Client: My target is a bacterial DDE-type integrase/transposase/recombinase, possibly a single domain of it: MVVADLTYIQVKQRWNYLCVLVNLSDRQIVGYHVGQHKTAELVMSALSQIKLPLSKLDLFHSDRGKEFDNRLLADCFKTFNITHSLSKKGCPYDNAVAEATFKTIKTEFVKGQRFN

The starting design is a 93-residue minibinder: LRGLFAPYTAAYEAMLAELRPSRSELAFYRFLWPLVLERMLERAERASPRERRRLRRQMRRFVRRVRRLIERGQRTGDSERAQREAIAALRRL

Computed backbone of the complex, before any changes:
Amino acid sequence: MVVADLTYIQVKQRWNYLCVLVNLSDRQIVGYHVGQHKTAELVMSALSQIKLPLSKLDLFHSDRGKEFDNRLLADCFKTFNITHSLSKKGCPYDNAVAEATFKTIKTEFVKGQRFN
Amino acid sequence: LRGLFAPYTAAYEAMLAELRPSRSELAFYRFLWPLVLERMLERAERASPRERRRLRRQMRRFVRRVRRLIERGQRTGDSERAQREAIAALRRL
């Protein structure tokens, strides 16, 4: 299972977005990208650098942000038999453990990383 | 096997540099390429030398098709349709 989320970070005293991809099975960050805009472009850029064979990915989890819930991404995931799990409005507990684990890993990564 | 498609990766990136698609288009086509490589390397792993030559020809045709799709999207302003057709081409690999 790979979990993706965007977080707001400061790069050279400017606020930017970080898209982080975490493989929860081994607790590794498998890709990320920094950009100025909260967009599908940022998500695709992170995915383009993923350090995981997509044939090994069965589940991709994200919230329902427009950057994740788009047709081109969905079509690609279907091509590779990747299930796109979106957070349910009003049912956050279904993935609560996975989301809590992701937040911990993301927080530690952001603290230890320099973004140029 | 790892280098089997390296010339096509170089050709693909050169094509993107030449055509200068928009930032949004570039993000998509750079996301698409690893998917294409993984699909074709998976097939090549189980393939004979003759079959690998056929796979390289398929890869060359794929790069040419993506070039035409990008160019059409630039002429028509309909980049999303071009991107959907590129995904459809990937599915046929």

Where do they meet?

Consultant: The target offers a mostly helical site with a hydrophobic patch of Met44, Leu47, Leu54, Leu72, Leu73, Cys76 and Phe80, beside a loop containing Ile50, Leu52 and Pro53. The binder lays helix 2 across the patch, while helix 4 follows target residues 71 to 80. Every structure and outcome here is a computational prediction, untested by experiment.

Client: What does Arg23→Pro do? This helix 2 arginine forms a salt bridge with target Glu41.

Consultant: Predicted binding is about the same, so the starting design remains the parent sequence, the best so far and the base for the next variant. Proline only grazes Glu41, suggesting that the salt bridge contributes little.

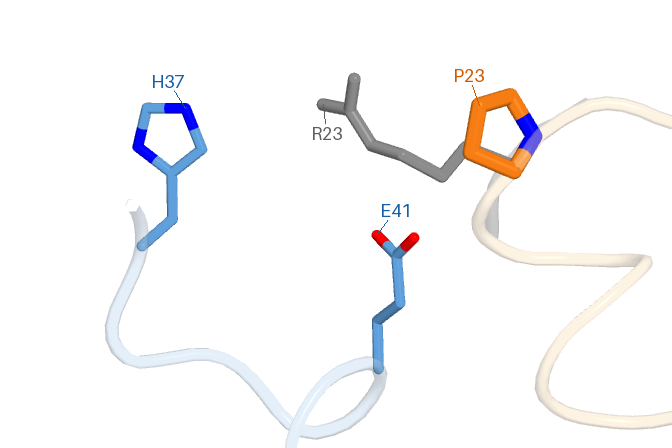
Arg23→Pro near target His37 and Glu41, with the old side chain gray, the new one orange and target residues blue. Here and below, any dashes link polar atoms that lie close in one sampled model; a bond that most other predictions lack is treated as absent in the text.

Client: And Phe28→Leu, where a helix 2 ring rests against target Met44 and Leu72?

Consultant: It is predicted to diminish binding greatly and is dropped. The binder has no reliable placement. Leucine is also hydrophobic, but probably cannot fill the space that the broad ring occupies.

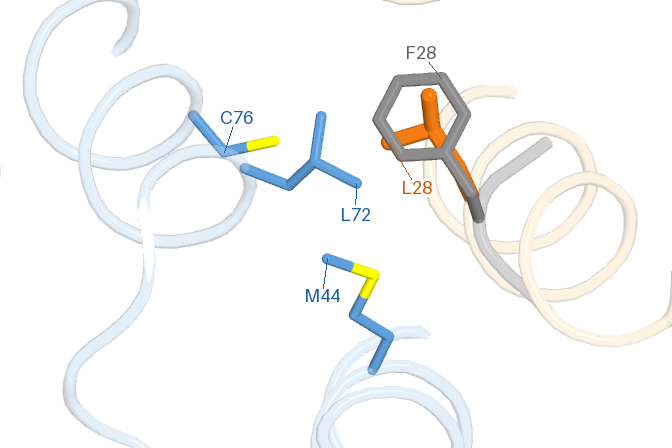
Phe28→Leu beside target Met44, Leu72 and Cys76.

Client: What about Phe28→Leu/Glu38→Lys? Binder Glu38, farther along helix 2, touches target Pro53 and hydrogen-bonds to Ser55 and the Leu54 backbone.

Consultant: A large predicted loss, with no dependable pose, so the parent sequence stays. Lysine reverses the charge, but the leucine mutation is damaging enough alone to hide its effect.

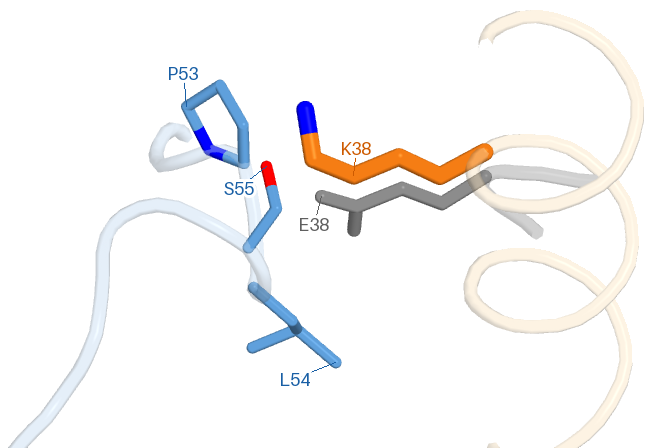
Glu38→Lys, laid onto the parent's pose, with target Pro53, Leu54 and Ser55.

Client: How does Leu35→Asp/Arg91→Met fare? Leu35 in helix 2 sits against target Leu54, Cys76 and Phe80. Arg91 in helix 4 forms a salt bridge with target Asp75 and a hydrogen bond to Thr79.

Consultant: The pair is predicted to destabilize the complex severely and is set aside. No clear pose emerges. Burying a charge among hydrophobic residues is probably costly, but methionine also gives up arginine's polar bonds, and the effects cannot be separated.

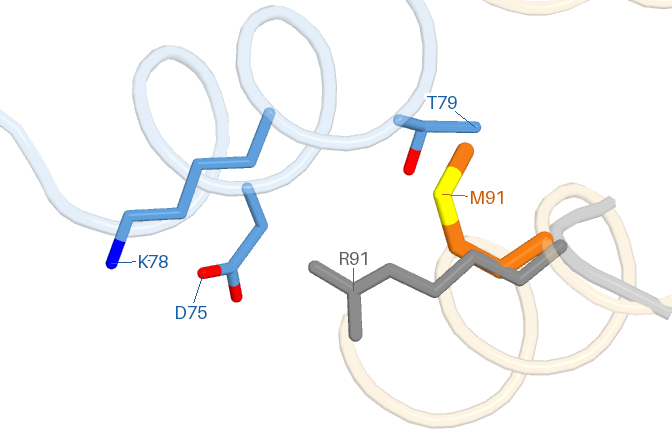
Arg91→Met, laid onto the parent's pose, with target Asp75, Lys78 and Thr79.

Client: What about Pro34→Arg? That helix 2 proline only brushes target Ser48.

Consultant: It is predicted to boost binding and enters the parent sequence. Arg34 hydrogen-bonds to the target backbone at Ser48, Ile50 and Leu52, although binder Glu38 loses its contacts with target Ser55. Arginine's long reach and multiple donors probably suit the carbonyls exposed where the target helix becomes a loop. Removing proline may also steady helix 2.

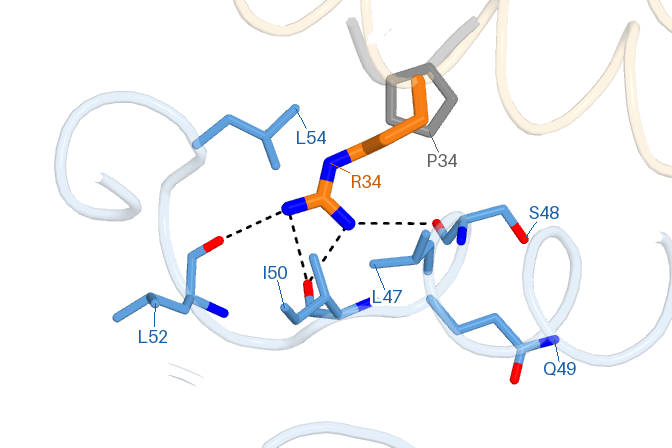
Pro34→Arg with target Ser48, Ile50 and Leu52.

Client: And Arg23→Ser/Glu38→Asp? Binder Arg23 now leans on target Glu41, while binder Glu38 touches target Pro53 and bonds to the Leu54 backbone.

Consultant: This is a large predicted gain, and both mutations are carried forward. Ser23 hardly reaches Glu41. Asp38 keeps the glutamate's contacts and adds a backbone hydrogen bond with target Ser55, while binder Phe31 and Arg34 now reach target Leu54. The shorter acid may let the helix sit closer, though neither mutation is isolated here.

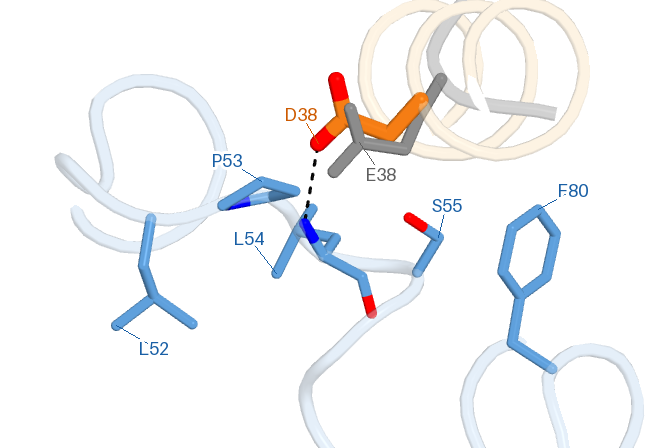
Glu38→Asp with target Pro53, Leu54 and Ser55.

Client: What happens with Phe31→Leu/Asp38→Gln? Phe31 in helix 2 nestles among target Met44, Leu47, Leu54, Leu73 and Cys76, and binder Asp38 has the bonds you just described.

Consultant: Predicted binding falls sharply, and the variant is dropped. Its placement is too uncertain to read contacts. Leucine may underfill the patch, or the longer, neutral glutamine may fit poorly against the target backbone.

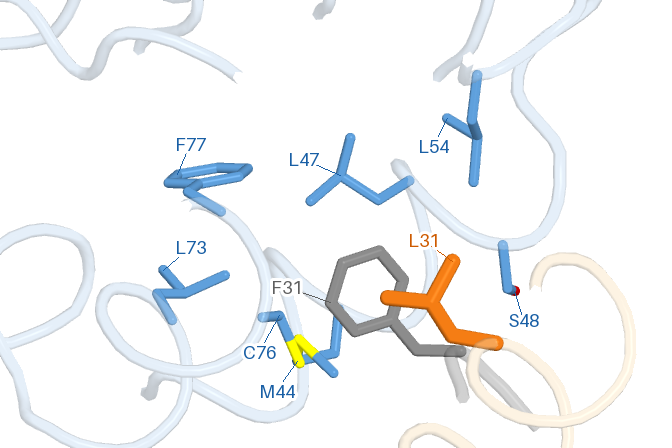
Phe31→Leu among target Met44, Leu47, Leu54, Leu73 and Cys76.

Client: And Phe31→Leu/Asp38→Ser, altering the same contacts with a shorter residue at 38?

Consultant: Again a large predicted loss without a settled pose, so the parent sequence stands. Excess length at 38 cannot explain both variants. Each removes the ring and the acid, and either could matter.

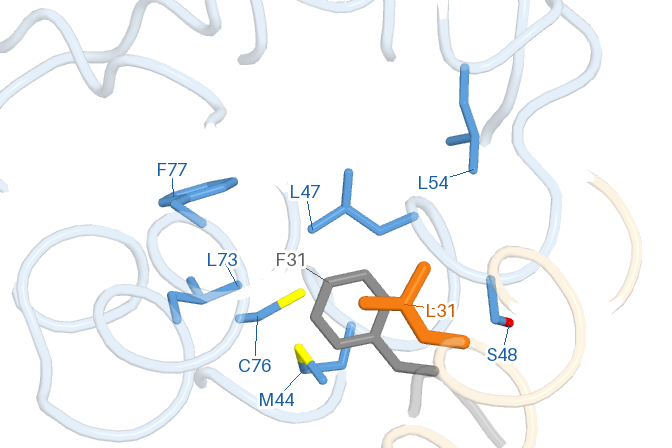
Phe31→Leu with target Met44, Leu47, Leu54 and Cys76.

Client: How about Leu35→Tyr/Arg91→Glu? Binder Leu35 still meets target Leu54, Cys76 and Phe80, and binder Arg91 hydrogen-bonds to target Thr79.

Consultant: They are predicted to destabilize the complex greatly, and neither is kept. With no trustworthy pose, the cause is open: tyrosine may crowd a space suited to leucine, and glutamate may be repelled by target Asp75.

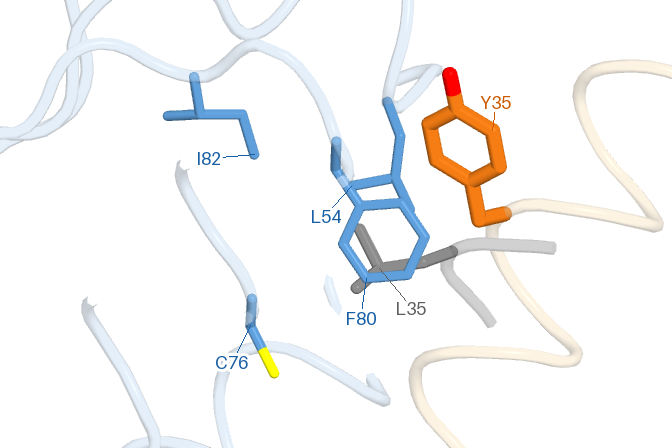
Leu35→Tyr with target Leu54, Cys76, Phe80 and Ile82.

Client: What does Gln83→Tyr do, where helix 4 touches target Leu72?

Consultant: Predicted binding holds level, and the parent sequence keeps glutamine. Tyrosine also touches Leu72, but binder Ile87 loses that contact and binder Phe31 loses target Leu54. The ring seems to rearrange packing without improving it.

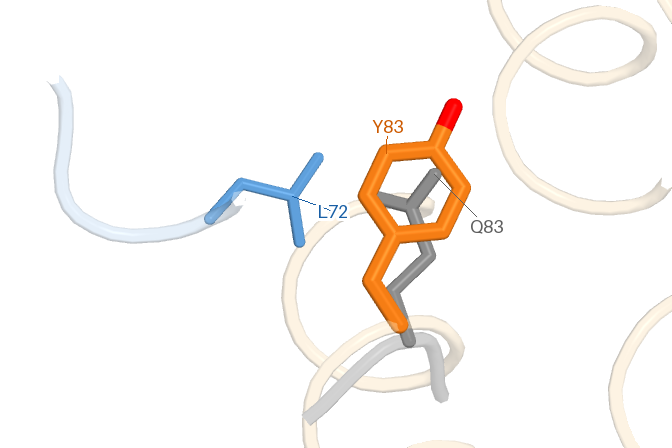
Gln83→Tyr beside target Leu72.

Client: And Val36→Ile/Leu90→Ala? Val36 in helix 2 scarcely reaches target Phe80, while Leu90 in helix 4 lies against target Thr79 and Phe80.

Consultant: The pair is predicted to stabilize the complex and joins the parent sequence. Binder Ile36, Ala90 and Leu32 all contact Phe80, and binder Ile87 reaches Thr79, though binder Arg39 loses its hydrogen bond to the Thr79 backbone. Adding bulk on one helix while trimming the other may seat the target's ring better, but neither mutation can take the credit alone.

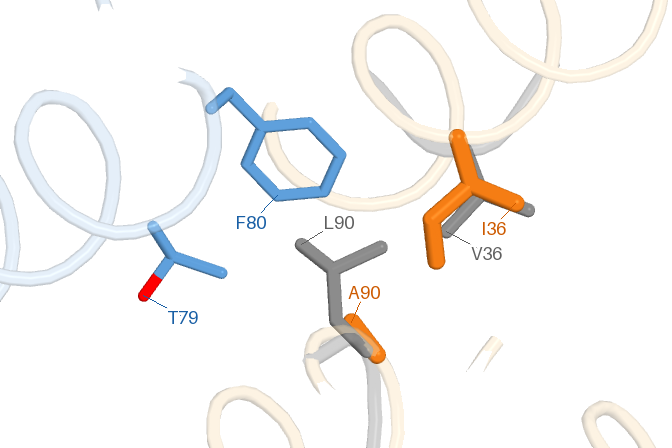
Leu90→Ala and Val36→Ile around target Thr79 and Phe80.

Client: What about Phe31→Leu/Arg39→Phe? Binder Phe31 still spans the hydrophobic patch, and Arg39 in helix 2 now rests on target Phe80.

Consultant: There is little predicted change, so neither is adopted. Leu31 touches target Met44, Leu47 and Ser48, giving up Leu54, Leu73 and Cys76. Binder Phe39 meets target Ser55 and Phe80. The new ring might offset a loss at 31, or this parent sequence may simply tolerate leucine.

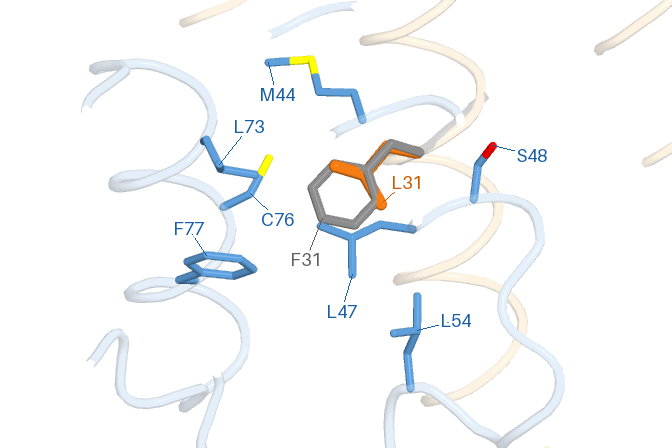
Phe31→Leu with target Met44, Leu47, Ser48 and Leu73.

Client: And Arg39→Met alone, at that same contact with target Phe80?

Consultant: Binding is predicted to stay about the same, and arginine remains. Methionine preserves the contact, suggesting that position 39 offers useful nonpolar surface with or without a charge.

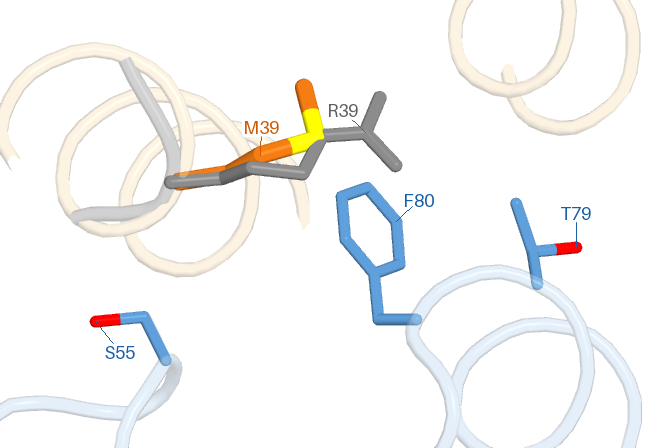
Arg39→Met with target Ser55, Thr79 and Phe80.

Client: How does Arg30→Pro/Ile36→Val fare? In helix 2, Arg30 skims target Ser48, and binder Ile36 contacts target Phe80.

Consultant: It is predicted to be roughly neutral and is not carried forward. Pro30 also skims Ser48, and Val36 retains the Phe80 contact, so isoleucine's extra carbon seems dispensable here. Proline often disrupts helices, and the contacts do not explain why it is tolerated.

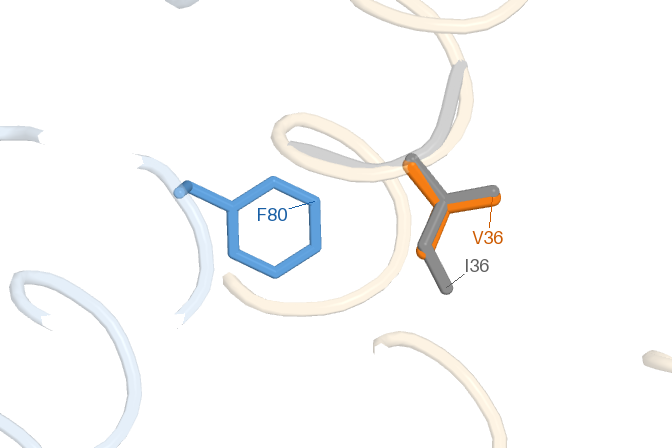
Ile36→Val beside target Phe80.

Client: What about Arg20→Gly/Phe31→Leu? Arg20 lies in a binder loop with no lasting target contact, and binder Phe31 covers the hydrophobic patch.

Consultant: Predicted binding is essentially unchanged, as is the parent sequence. Gly20 stays clear of the target. Leu31 again meets target Met44, Leu47 and Ser48, while binder Phe28 picks up target Cys76. This tolerance points toward the removal of binder Asp38 as the trouble in the earlier Leu31 pairs, although those have a different parent sequence.

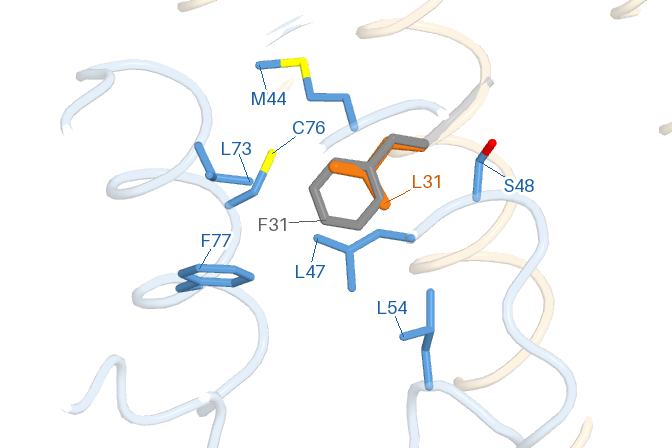
Phe31→Leu with target Met44, Leu47, Ser48 and Cys76.

Client: And Phe31→Asp/Asp38→Glu? That changes the same ring, plus the acid lying against target Pro53, Leu54 and Ser55.

Consultant: It is predicted to diminish binding greatly and is dropped. The binder shifts, with Asp31 hydrogen-bonding to target Ser45 and Ser48 and keeping only Met44 from the patch. Binder Glu38 touches target Leu54 without the former hydrogen bonds. A charge at 31 probably avoids the hydrophobic surface, and the longer acid at 38 may add to the mismatch.

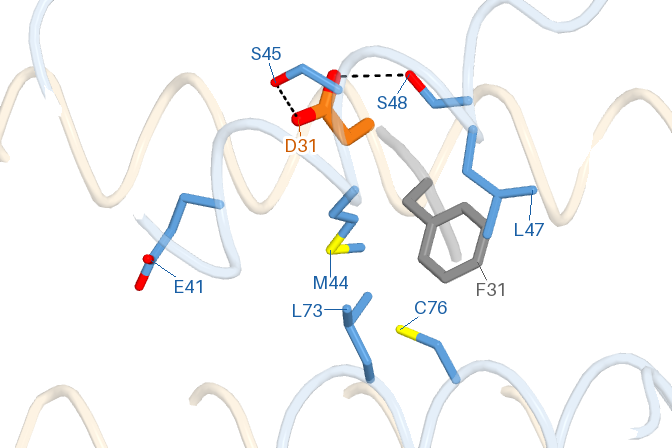
Phe31→Asp with target Met44, Ser45, Leu47 and Ser48.

Client: What does Arg34→Asn/Glu42→Asp do? Binder Arg34 bonds to the target backbone at Ser48, Ile50 and Leu52, and Glu42 in helix 2 touches target Ser55.

Consultant: It gives a predicted loss, so neither is kept. Asn34 retains only the Ser48 bond, Asp42 has no stable contact, and binder Phe31 loses target Met44 and Leu54. Both replacements are probably too short, though their shares of the loss are unclear.

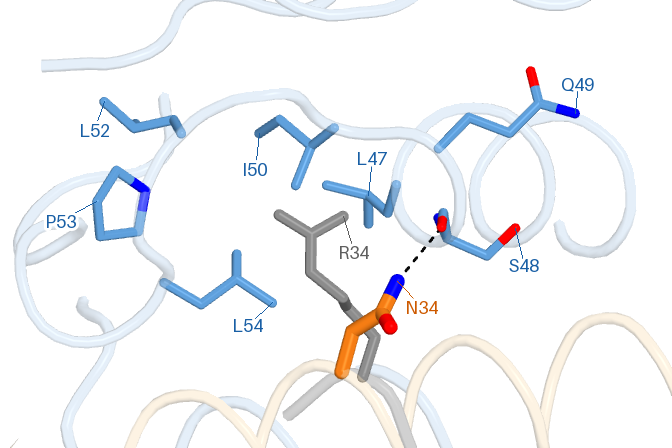
Arg34→Asn with target Ser48, Ile50 and Leu52.

Client: And Arg34→Met alone? Besides those backbone bonds, the arginine lies along target Ser48, Ile50 and Leu54.

Consultant: It is predicted to destabilize the complex, so arginine stays. Methionine preserves that packing but makes none of the hydrogen bonds, and binder Asp38 loses its hold on target Pro53 and Ser55. This suggests that arginine's polar tip matters beyond its length.

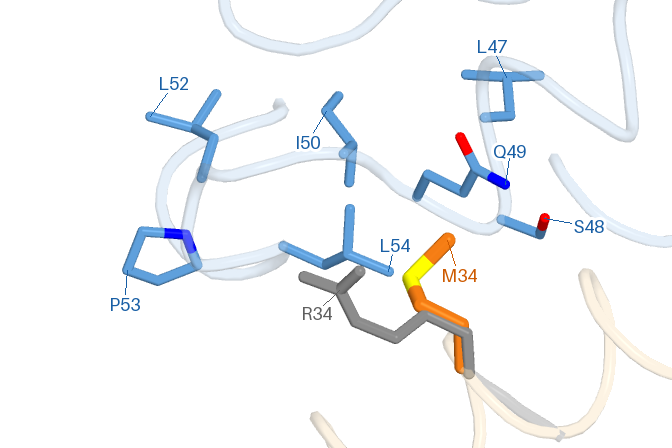
Arg34→Met with target Ser48, Ile50, Leu52 and Leu54.

Client: How about Ile36→Val/Arg84→Lys? Binder Ile36 contacts target Phe80, and Arg84 in helix 4 sits near the like charge of target Arg71.

Consultant: No appreciable change is predicted, and the parent sequence stands. Val36 still meets Phe80, and Lys84 just brushes target Leu72. The close approach to Arg71 disappears, so that repulsion is probably minor.

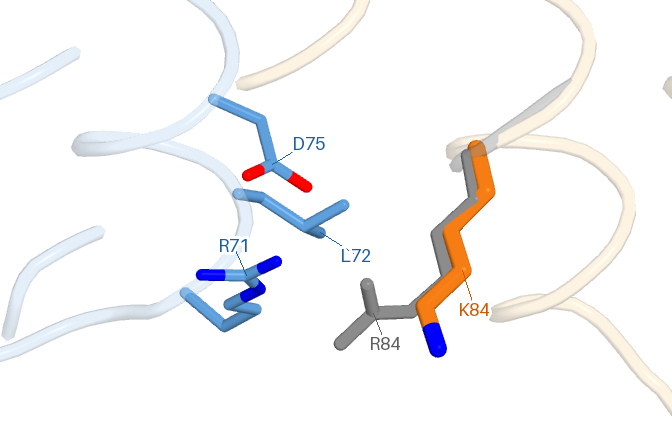
Arg84→Lys with target Arg71, Leu72 and Asp75.

Client: Which design comes out best overall?

Consultant: Arg23→Ser/Pro34→Arg/Val36→Ile/Glu38→Asp/Leu90→Ala, a large predicted gain over the start: LRGLFAPYTAAYEAMLAELRPSSSELAFYRFLWRLILDRMLERAERASPRERRRLRRQMRRFVRRVRRLIERGQRTGDSERAQREAIAAARRL

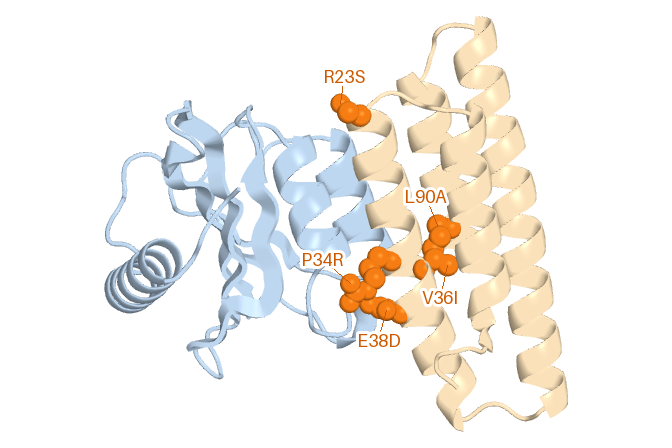
The whole final complex, with the target pale blue, the binder pale orange and side chains that differ from the start as orange spheres.

Client: So what does this target want from a binder?

Consultant: The predictions favor a hydrophobic face on helix 2, built from Phe28, Phe31 and Leu35. Position 28 prefers its ring to leucine, whereas 31 accepts leucine in the final background. Around target Phe80, they favor nonpolar packing from binder Leu32, isoleucine or valine at 36, and a small Ala90, with binder Ile87 lying along the same target helix.

Beside that core, they favor hydrogen bonds to the target backbone: a long donor, arginine, at binder position 34 for the loop, and probably a short acid, aspartate, at 38 for target Leu54 and Ser55. Binder positions 20, 23, 30, 39, 83 and 84 appear more permissive.

The clearest things to avoid are shrinking binder Phe28 and removing the polar tip of Arg34. On the less direct evidence of paired mutations, the predictions also disfavor acids at 31 or 35, tyrosine at 35, and replacing binder Asp38 or Arg91.